# Fitting a minibinder to an AsnC-family regulator

The starting design is a 63-residue helical minibinder set against an AsnC-family transcriptional regulator from Micropruina. All the structures and binding outcomes here come from computation, not from experiment.

Target sequence: MESTDRQILTLLAKDGRMSYTDIGRETGLSTSAAQQRVRRLEQRGLITGYRAEISAEALGLVLTAFIALKGSDPATDDQIPERLAHLNNIVSCYSVAGDASYILIVQVETPAELEALLAQIRIAAGVSTLTTLVLSVPYRDRVVL

Starting design: GEAERRARATQKLIYVLKVYISLEREGGSEQTKSELRENARVHAARNGLDLAAVFAQAEAEMQ

Structure prediction before any mutation:
């Protein structure tokens, strides 16, 4: 990856609303050249999208947990993510090696909602669950550049 | 320091225990309660905390 491209990616990872003028200032490019470089990074798939980072705490989603899933039927294990996709409080789903088939990250407002979500997961996917509450998040989703 | 680190560990244990107590009061499943009890036990042991004493503190804060 070219060094100017890496610099642009670093800037946008920190401030996705940075103007092309400011990107150009930081990288030594004209505004139009910065725009063309950014568009190329998007077309090549190095930039896959832009979205706001929304505080879960501000939305009252103060309960975060990791949920390890063990399926009871190996024949349907690979269907688990699709069966859970409608549960919007599941923010991440990882297929993992080891004892669990998947690890989920969930965010809910209350302990009662955690219980309800766990019940829905067990029923929808035919799995048992192992819950680990998240106590704090010193950092998350950092970009390695 | 050590006092600050112990205070943070205690607050984390209180957080887990409050989740557990809420489910206990509202009729949460035994499976979920058992998982949370294990979360609390491991955290207390790892940090040298008196689980029963911190449990009483969590209960008092939820009065």
């Amino acid at each position: 990856m070219e060094s100017t491209d890496r610099q642009i990616l670093t800037l946008l990872a920190k401030d996705g609303r940075m103007s092309y003028t400011d990107i150009g200032r930081e990288t030594g490019l004209s505004t139009s050249a910065a725009q063309q470089r950014v568009r190329r990074l998007e077309q090549r798939g190095l930039i896959t999208g832009y979205r706001a980072e929304i505080s879960a705490e501000a939305l009252g989603l103060v309960l975060t947990a990791f949920i390890a899933l063990k399926g009871s039927d190996p024949a349907t294990d690979d269907q688990i993510p699709e069966r859970l996709a409608h549960l919007n409080n599941i923010v991440s789903c990882y297929s993992v090696a080891g004892d669990a088939s998947y690890i989920l990250i969930v965010q809910v407002e209350t302990p009662a909602e955690l219980e309800a979500l766990l019940a829905q997961i067990r029923i929808a996917a035919g799995v048992s669950t192992l819950t680990t509450l998240v106590l704090s998040v010193p950092y998350r989703d950092r970009v390695v550049l | 320091g050590e006092a600050e680190r112990r205070a943070r560990a205690t607050q984390k244990l209180i957080y887990v225990l409050k989740v557990y107590i809420s489910l206990e009061r509202e009729g949460g499943s035994e499976q979920t309660k058992s998982e949370l009890r294990e979360n609390a036990r491991v955290h207390a042991a790892r940090n040298g905390l008196d689980l029963a004493a911190v449990f009483a503190q969590a209960e008092a804060e939820m009065q």

The binder's first helix lays Lys12, Tyr15, Val16, Val19, Ser22 and Leu23 across a greasy patch formed by the target's Leu63, Pro111, Leu133 and Leu135. In the following loop, Ser29 hydrogen-bonds to the target's Glu115. The second helix runs beside a target strand, where Glu35 and Asn39 bond to the backbone of Thr131 and, in Asn39's case, Leu133.

Every replacement is in the binder. Each variant is built on the current lead and compared with it, beginning with the starting design.

## 1. Leu23→Tyr and Glu35→Gln

Problem: Leu23 rests on the target's Pro111, while Glu35 touches Leu130 and bonds to Thr131. Are Leu23→Tyr and Glu35→Gln likely to make the binder stickier?

Solution: No, likely less sticky, so the lead stays. The variant has no reliably predicted placement on the target. Tyrosine's bulk or the lost charge could be responsible, but the pair cannot be separated.

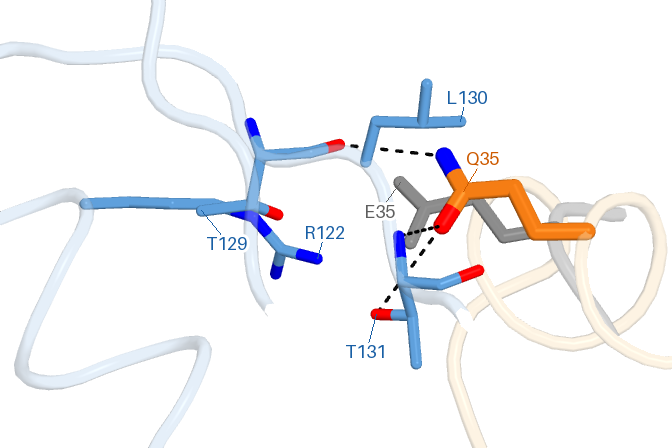
Glu35→Gln near the target's Leu130 and Thr131, with the old side chain gray, the new one orange and target residues blue. In every panel, a dashed line is a polar contact in that particular model; the discussion ignores those that don't recur across predictions.

## 2. Ser22→Gly and Glu35→Asn

Problem: Ser22 sits against the target's Pro111, and Glu35 against Leu130 and Thr131. Is weaker binding predicted with Ser22→Gly and Glu35→Asn?

Solution: No, comparable binding is expected, and neither is kept. Gly22 only grazes Pro111. Asn35 loses the bond to Thr131's side chain but retains the one to its backbone, which may be enough in this setting.

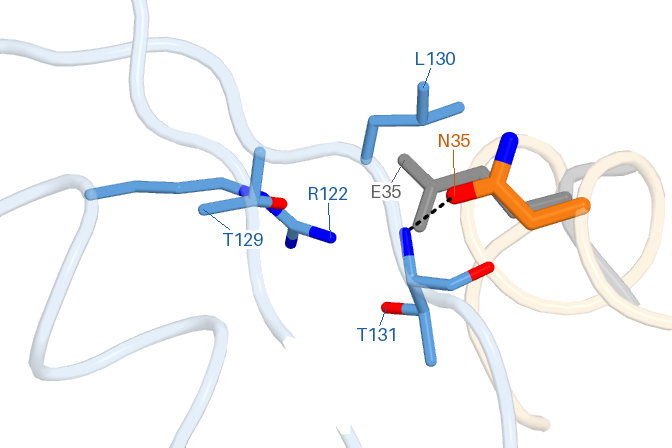
Glu35→Asn beside the target's Thr129, Leu130 and Thr131.

## 3. Asn39→Gln

Problem: Asn39, on the second helix, bonds to the backbone of the target's Thr131 and Leu133. Would Asn39→Gln leave the binder binding any differently?

Solution: Yes, more strongly in the prediction, and this becomes the current lead. Gln39 keeps the same partners. The binder's Gln31 gains a bond to Thr129's backbone, while contacts with Arg122 and Thr131's side chain fall away. The longer amide may let the helix settle more comfortably along the strand.

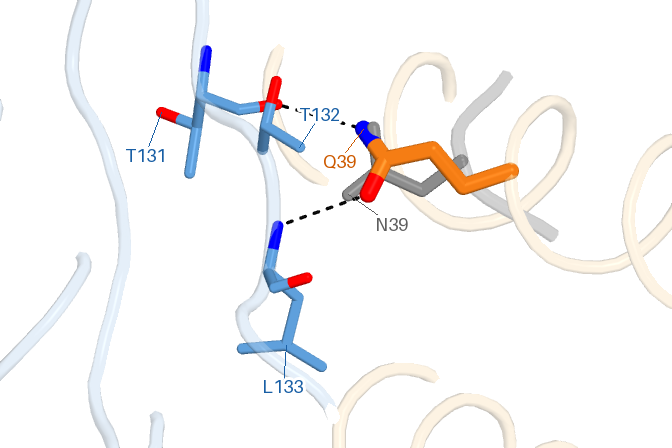
Asn39→Gln beside the target's Thr131, Thr132 and Leu133.

## 4. Tyr15→Trp

Problem: In the current lead, Tyr15 on the first helix leans on the target's Leu135. How does Tyr15→Trp look for binding?

Solution: Unremarkable, with predicted binding about unchanged, so the lead stands. The larger ring also reaches Val62 and Leu63, but the wider coverage brings no clear benefit.

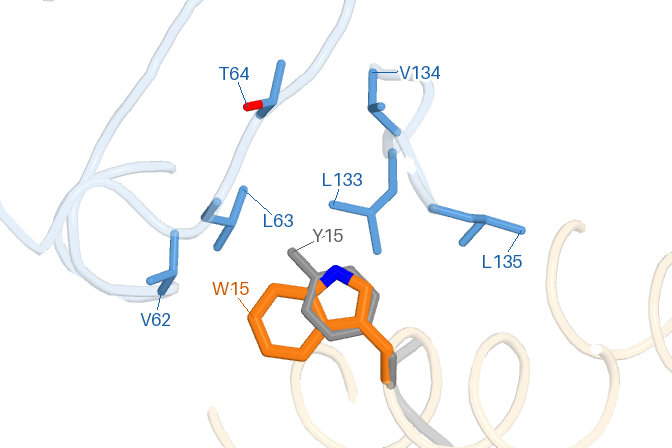
Tyr15→Trp among the target's Val62, Leu63 and Leu135.

## 5. Val19→Tyr

Problem: Val19, on the first helix, nestles among the target's Leu63, Pro111 and Leu133. With Val19→Tyr, would the complex be more or less stable?

Solution: Much less stable, by prediction, and the variant is dropped. No dependable bound arrangement emerges. A hollow that suits valine probably has no room for a large ring with a polar tip.

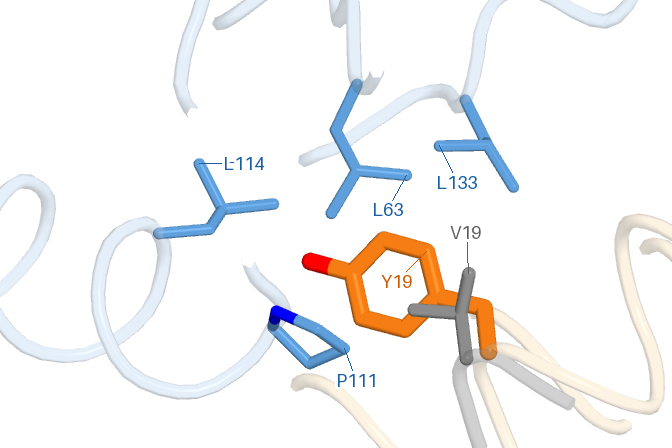
Val19→Tyr amid the target's Leu63, Pro111, Leu114 and Leu133.

## 6. Tyr15→Trp and Ser29→Thr

Problem: Tyr15 touches the target's Leu135, and the loop residue Ser29 bonds to Glu115. What is the expected effect of Tyr15→Trp with Ser29→Thr?

Solution: They are expected to enhance binding, and both enter the lead. Trp15 covers Val62, Leu63, Leu133 and Leu135. Thr29 bonds to Glu115 through backbone and side chain, and also presses against it. Since tryptophan alone made little difference, the gain probably comes from threonine or from the two together.

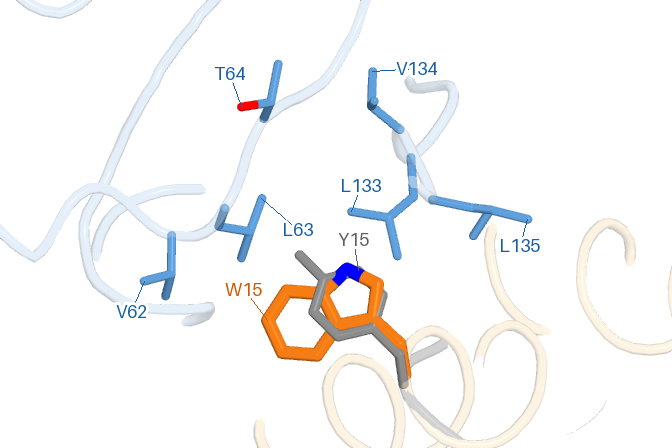
Tyr15→Trp with the target's Val62, Leu63, Leu133 and Leu135.

## 7. Gln31→Gly

Problem: Gln31, early in the second helix, bonds to the backbone of the target's Thr129. Is Gln31→Gly likely to make the binder stickier?

Solution: No, likely far less sticky, and Gln31 stays. Glycine makes no lasting contact with the target. Losing the bond probably frees this end of the helix, and glycine's flexibility may loosen it further.

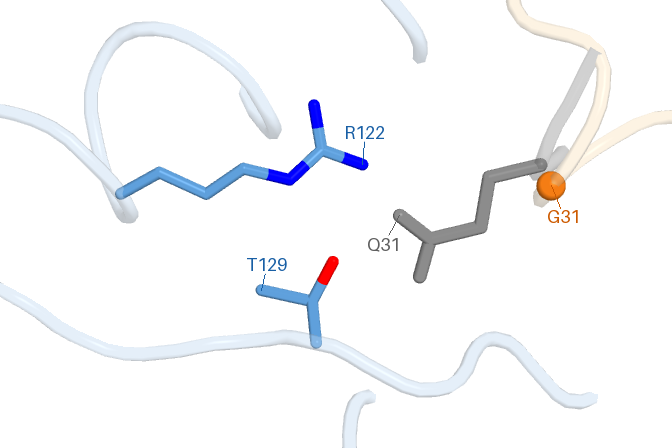
Gln31→Gly near the target's Arg122 and Thr129.

## 8. Lys12→Glu

Problem: Lys12, on the first helix, lies against the target's Leu135. Is the Lys12→Glu variant predicted to bind less well than the current lead?

Solution: No, better binding is predicted, and it takes over as lead. Glu12 touches the same leucine, so the contacts do not explain the gain. The reversed charge may simply suit the surroundings.

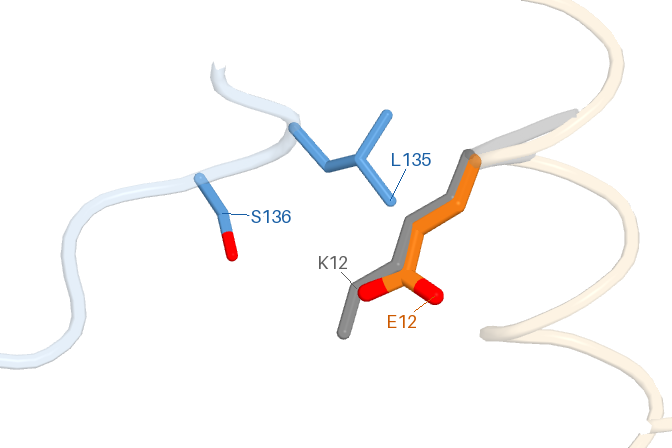
Lys12→Glu beside the target's Leu135 and Ser136.

## 9. Glu35→Asn

Problem: Glu35 now touches the target's Leu130 and bonds to Thr131's backbone. Would Glu35→Asn alone leave the binder binding any differently?

Solution: Yes, far more weakly in the model, so Glu35 remains. Asn35 keeps both contacts, but the binder's Trp15 loses Leu133 and Leu135 while Thr32 gains Leu118 and Arg122. The shorter side chain may tilt the binder. This replacement was tolerated alongside Ser22→Gly in the starting design, so its cost seems to depend on context.

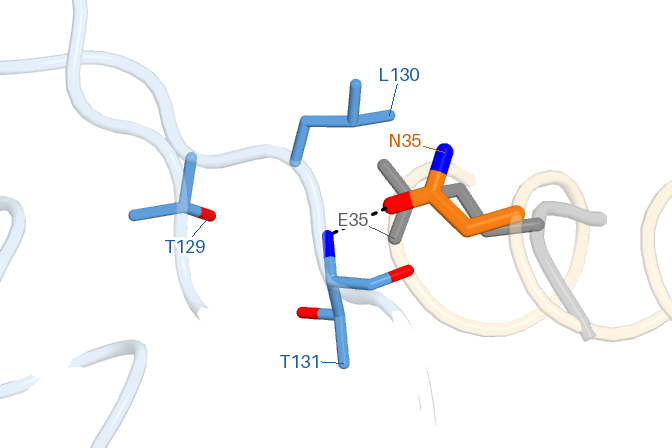
Glu35→Asn next to the target's Leu130 and Thr131.

## 10. Gln39→Ser

Problem: Gln39 bonds to the target's backbone at Thr131 and Leu133. How does Gln39→Ser look for binding?

Solution: Poor: predicted binding deteriorates, and the lead is unchanged. Serine appears too short to reach the strand. New contacts from the binder's Glu12 to Ser136 and His43 to Leu135 do not make up the loss.

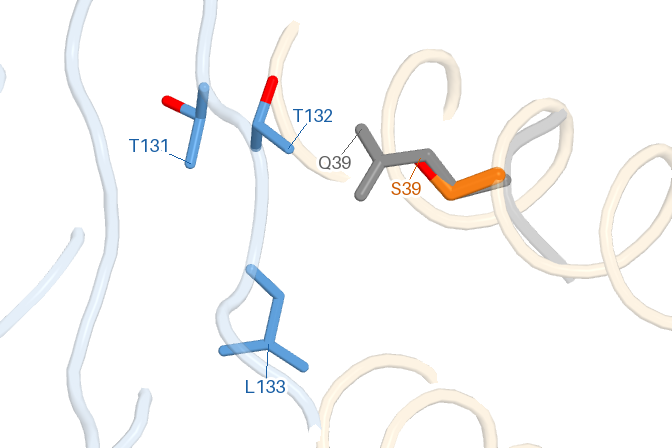
Gln39→Ser opposite the target's Thr131, Thr132 and Leu133.

## 11. Val16→Gly

Problem: Val16, on the first helix, meets the target's Leu133. If Val16→Gly went into the binder, would the complex be more or less stable?

Solution: More stable, as modelled, making this the current lead. Gly16 merely brushes Leu133 and Leu135, and Trp15 lets go of Leu133. However, the binder's Glu12 now bonds to Ser136, and His43 meets Leu135. Removing the side chain may let this end of the interface close up.

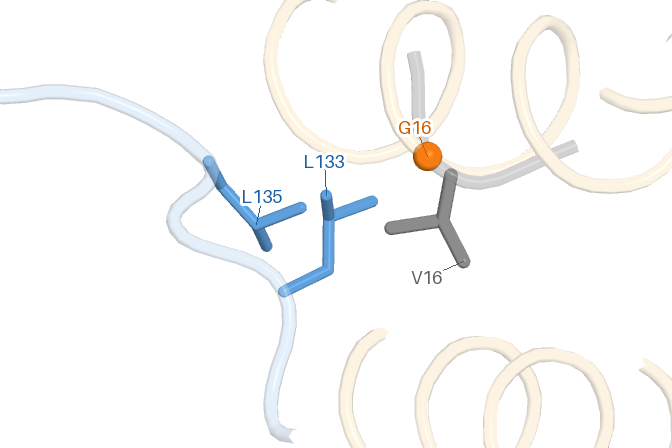
Val16→Gly facing the target's Leu133 and Leu135.

## 12. Glu35→Asp and Leu36→Tyr

Problem: Glu35 holds the target's Leu130 and Thr131, while neighboring Leu36 only skims Leu133. What is the expected effect of Glu35→Asp with Leu36→Tyr?

Solution: They are expected to diminish binding sharply, and neither is kept. Tyr36 reaches Thr131 and Leu133, but Asp35 loses the backbone bond. The binder's Thr29 also loses contacts with Glu115, and Val19 parts from Leu63. A shortened acid, a wedging ring or both could be the cause.

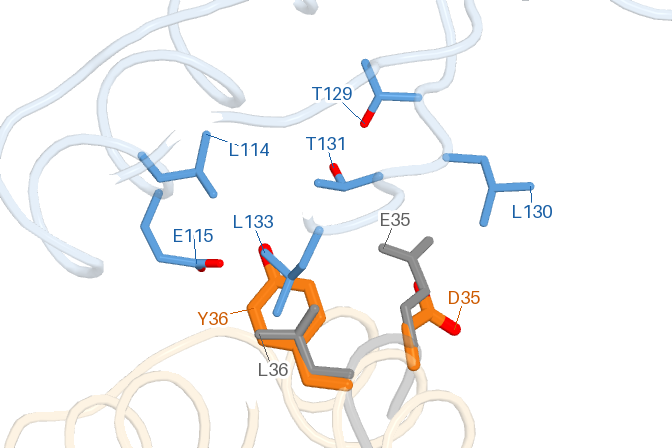
Glu35→Asp and Leu36→Tyr near the target's Glu115, Leu130, Thr131 and Leu133.

## 13. Ala7→Arg

Problem: Ala7, early in the first helix, has no persistent contact with the target. Is Ala7→Arg likely to make the binder stickier?

Solution: No, likely about unchanged, so Ala7 stays. Arginine finds no partner either, presumably because the position lies outside the interface.

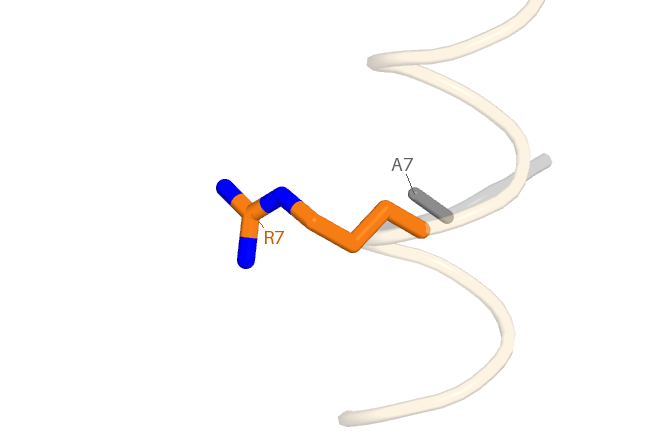
Ala7→Arg, with no target residue close enough to draw.

## 14. Gln39→Asn

Problem: Gln39 bonds to the backbone of the target's Thr131 and Leu133 and now also touches Thr132. Is weaker binding expected from Gln39→Asn?

Solution: Yes, weaker binding is predicted, and Gln39 is retained. Asn39 holds only Leu133, though the binder's Glu35 regains a bond to Thr131's side chain. As with serine, a shorter reach seems to serve this strand less well.

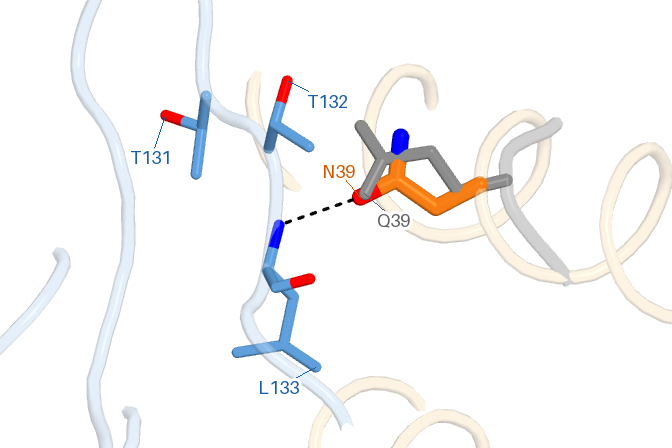
Gln39→Asn alongside the target's Thr131, Thr132 and Leu133.

## 15. Glu12→Leu

Problem: Glu12 touches the target's Leu135 and bonds to Ser136. Would Glu12→Leu leave the binder binding any differently?

Solution: Yes, it is predicted to bind more weakly, so the lead holds. Leucine keeps Leu135 but cannot hydrogen-bond to Ser136. With lysine also faring worse than glutamate, this position seems to prefer an acid.

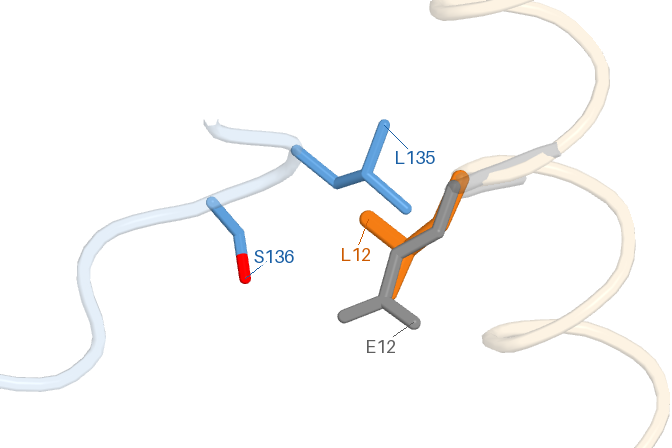
Glu12→Leu by the target's Leu135 and Ser136.

## 16. Ser22→Tyr and Leu23→Phe

Problem: Ser22 and Leu23 both touch the target's Pro111, and Leu23 also meets Glu115. How do Ser22→Tyr and Leu23→Phe look for binding?

Solution: Very poor: computed binding falls steeply, and both are discarded. Tyr22 adds Ala112 and Phe23 adds Leu114, while the binder's Thr32 stops pressing against Glu115. The rings may prop the binder away from its best fit, though neither can be blamed individually.

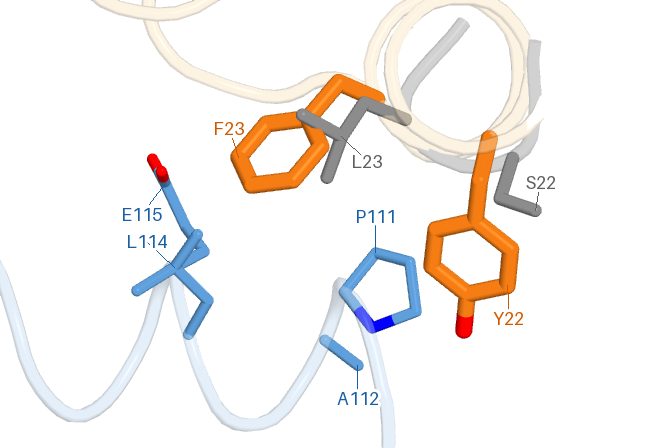
Ser22→Tyr and Leu23→Phe around the target's Pro111, Ala112, Leu114 and Glu115.

## What this target wants

The best design is variant 11, which carries Lys12→Glu, Tyr15→Trp, Val16→Gly, Ser29→Thr and Asn39→Gln. It is predicted to bind far better than the starting design, with a confidently modelled interface.

Final design: GEAERRARATQELIWGLKVYISLEREGGTEQTKSELREQARVHAARNGLDLAAVFAQAEAEMQ

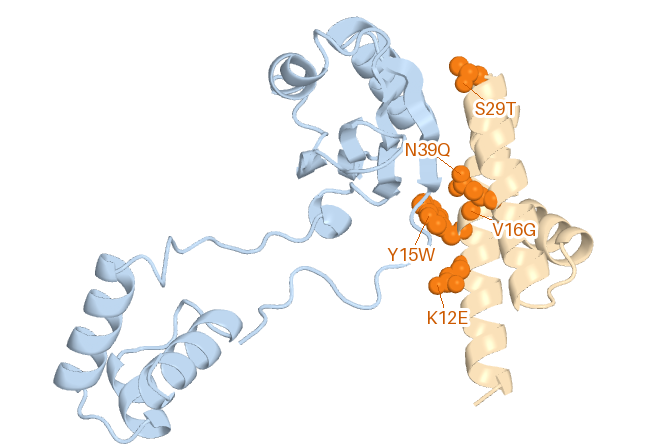
The final complex, with the target pale blue, the binder pale orange and side chains that differ from the start as orange spheres.

Along the target's strand from Thr129 to Leu133, the predictions favor long polar side chains that reach the backbone: Gln31, Glu35 and Gln39 on the binder's second helix. In the loop, they favor Thr29, introduced together with Trp15, bonding to the target's Glu115.

On the first helix, they favor an acid at 12 near the target's Ser136, an aromatic ring at 15, minimal bulk at 16, and a compact hydrophobic residue at 19 among the target's Leu63, Pro111 and Leu133.

They argue against shortening the strand-binding side chains and against a large ring at 19. Rings at 22, 23 and 36 also deserve caution, although each appeared only in paired replacements. On this surface, touching more of the target does not by itself improve predicted binding.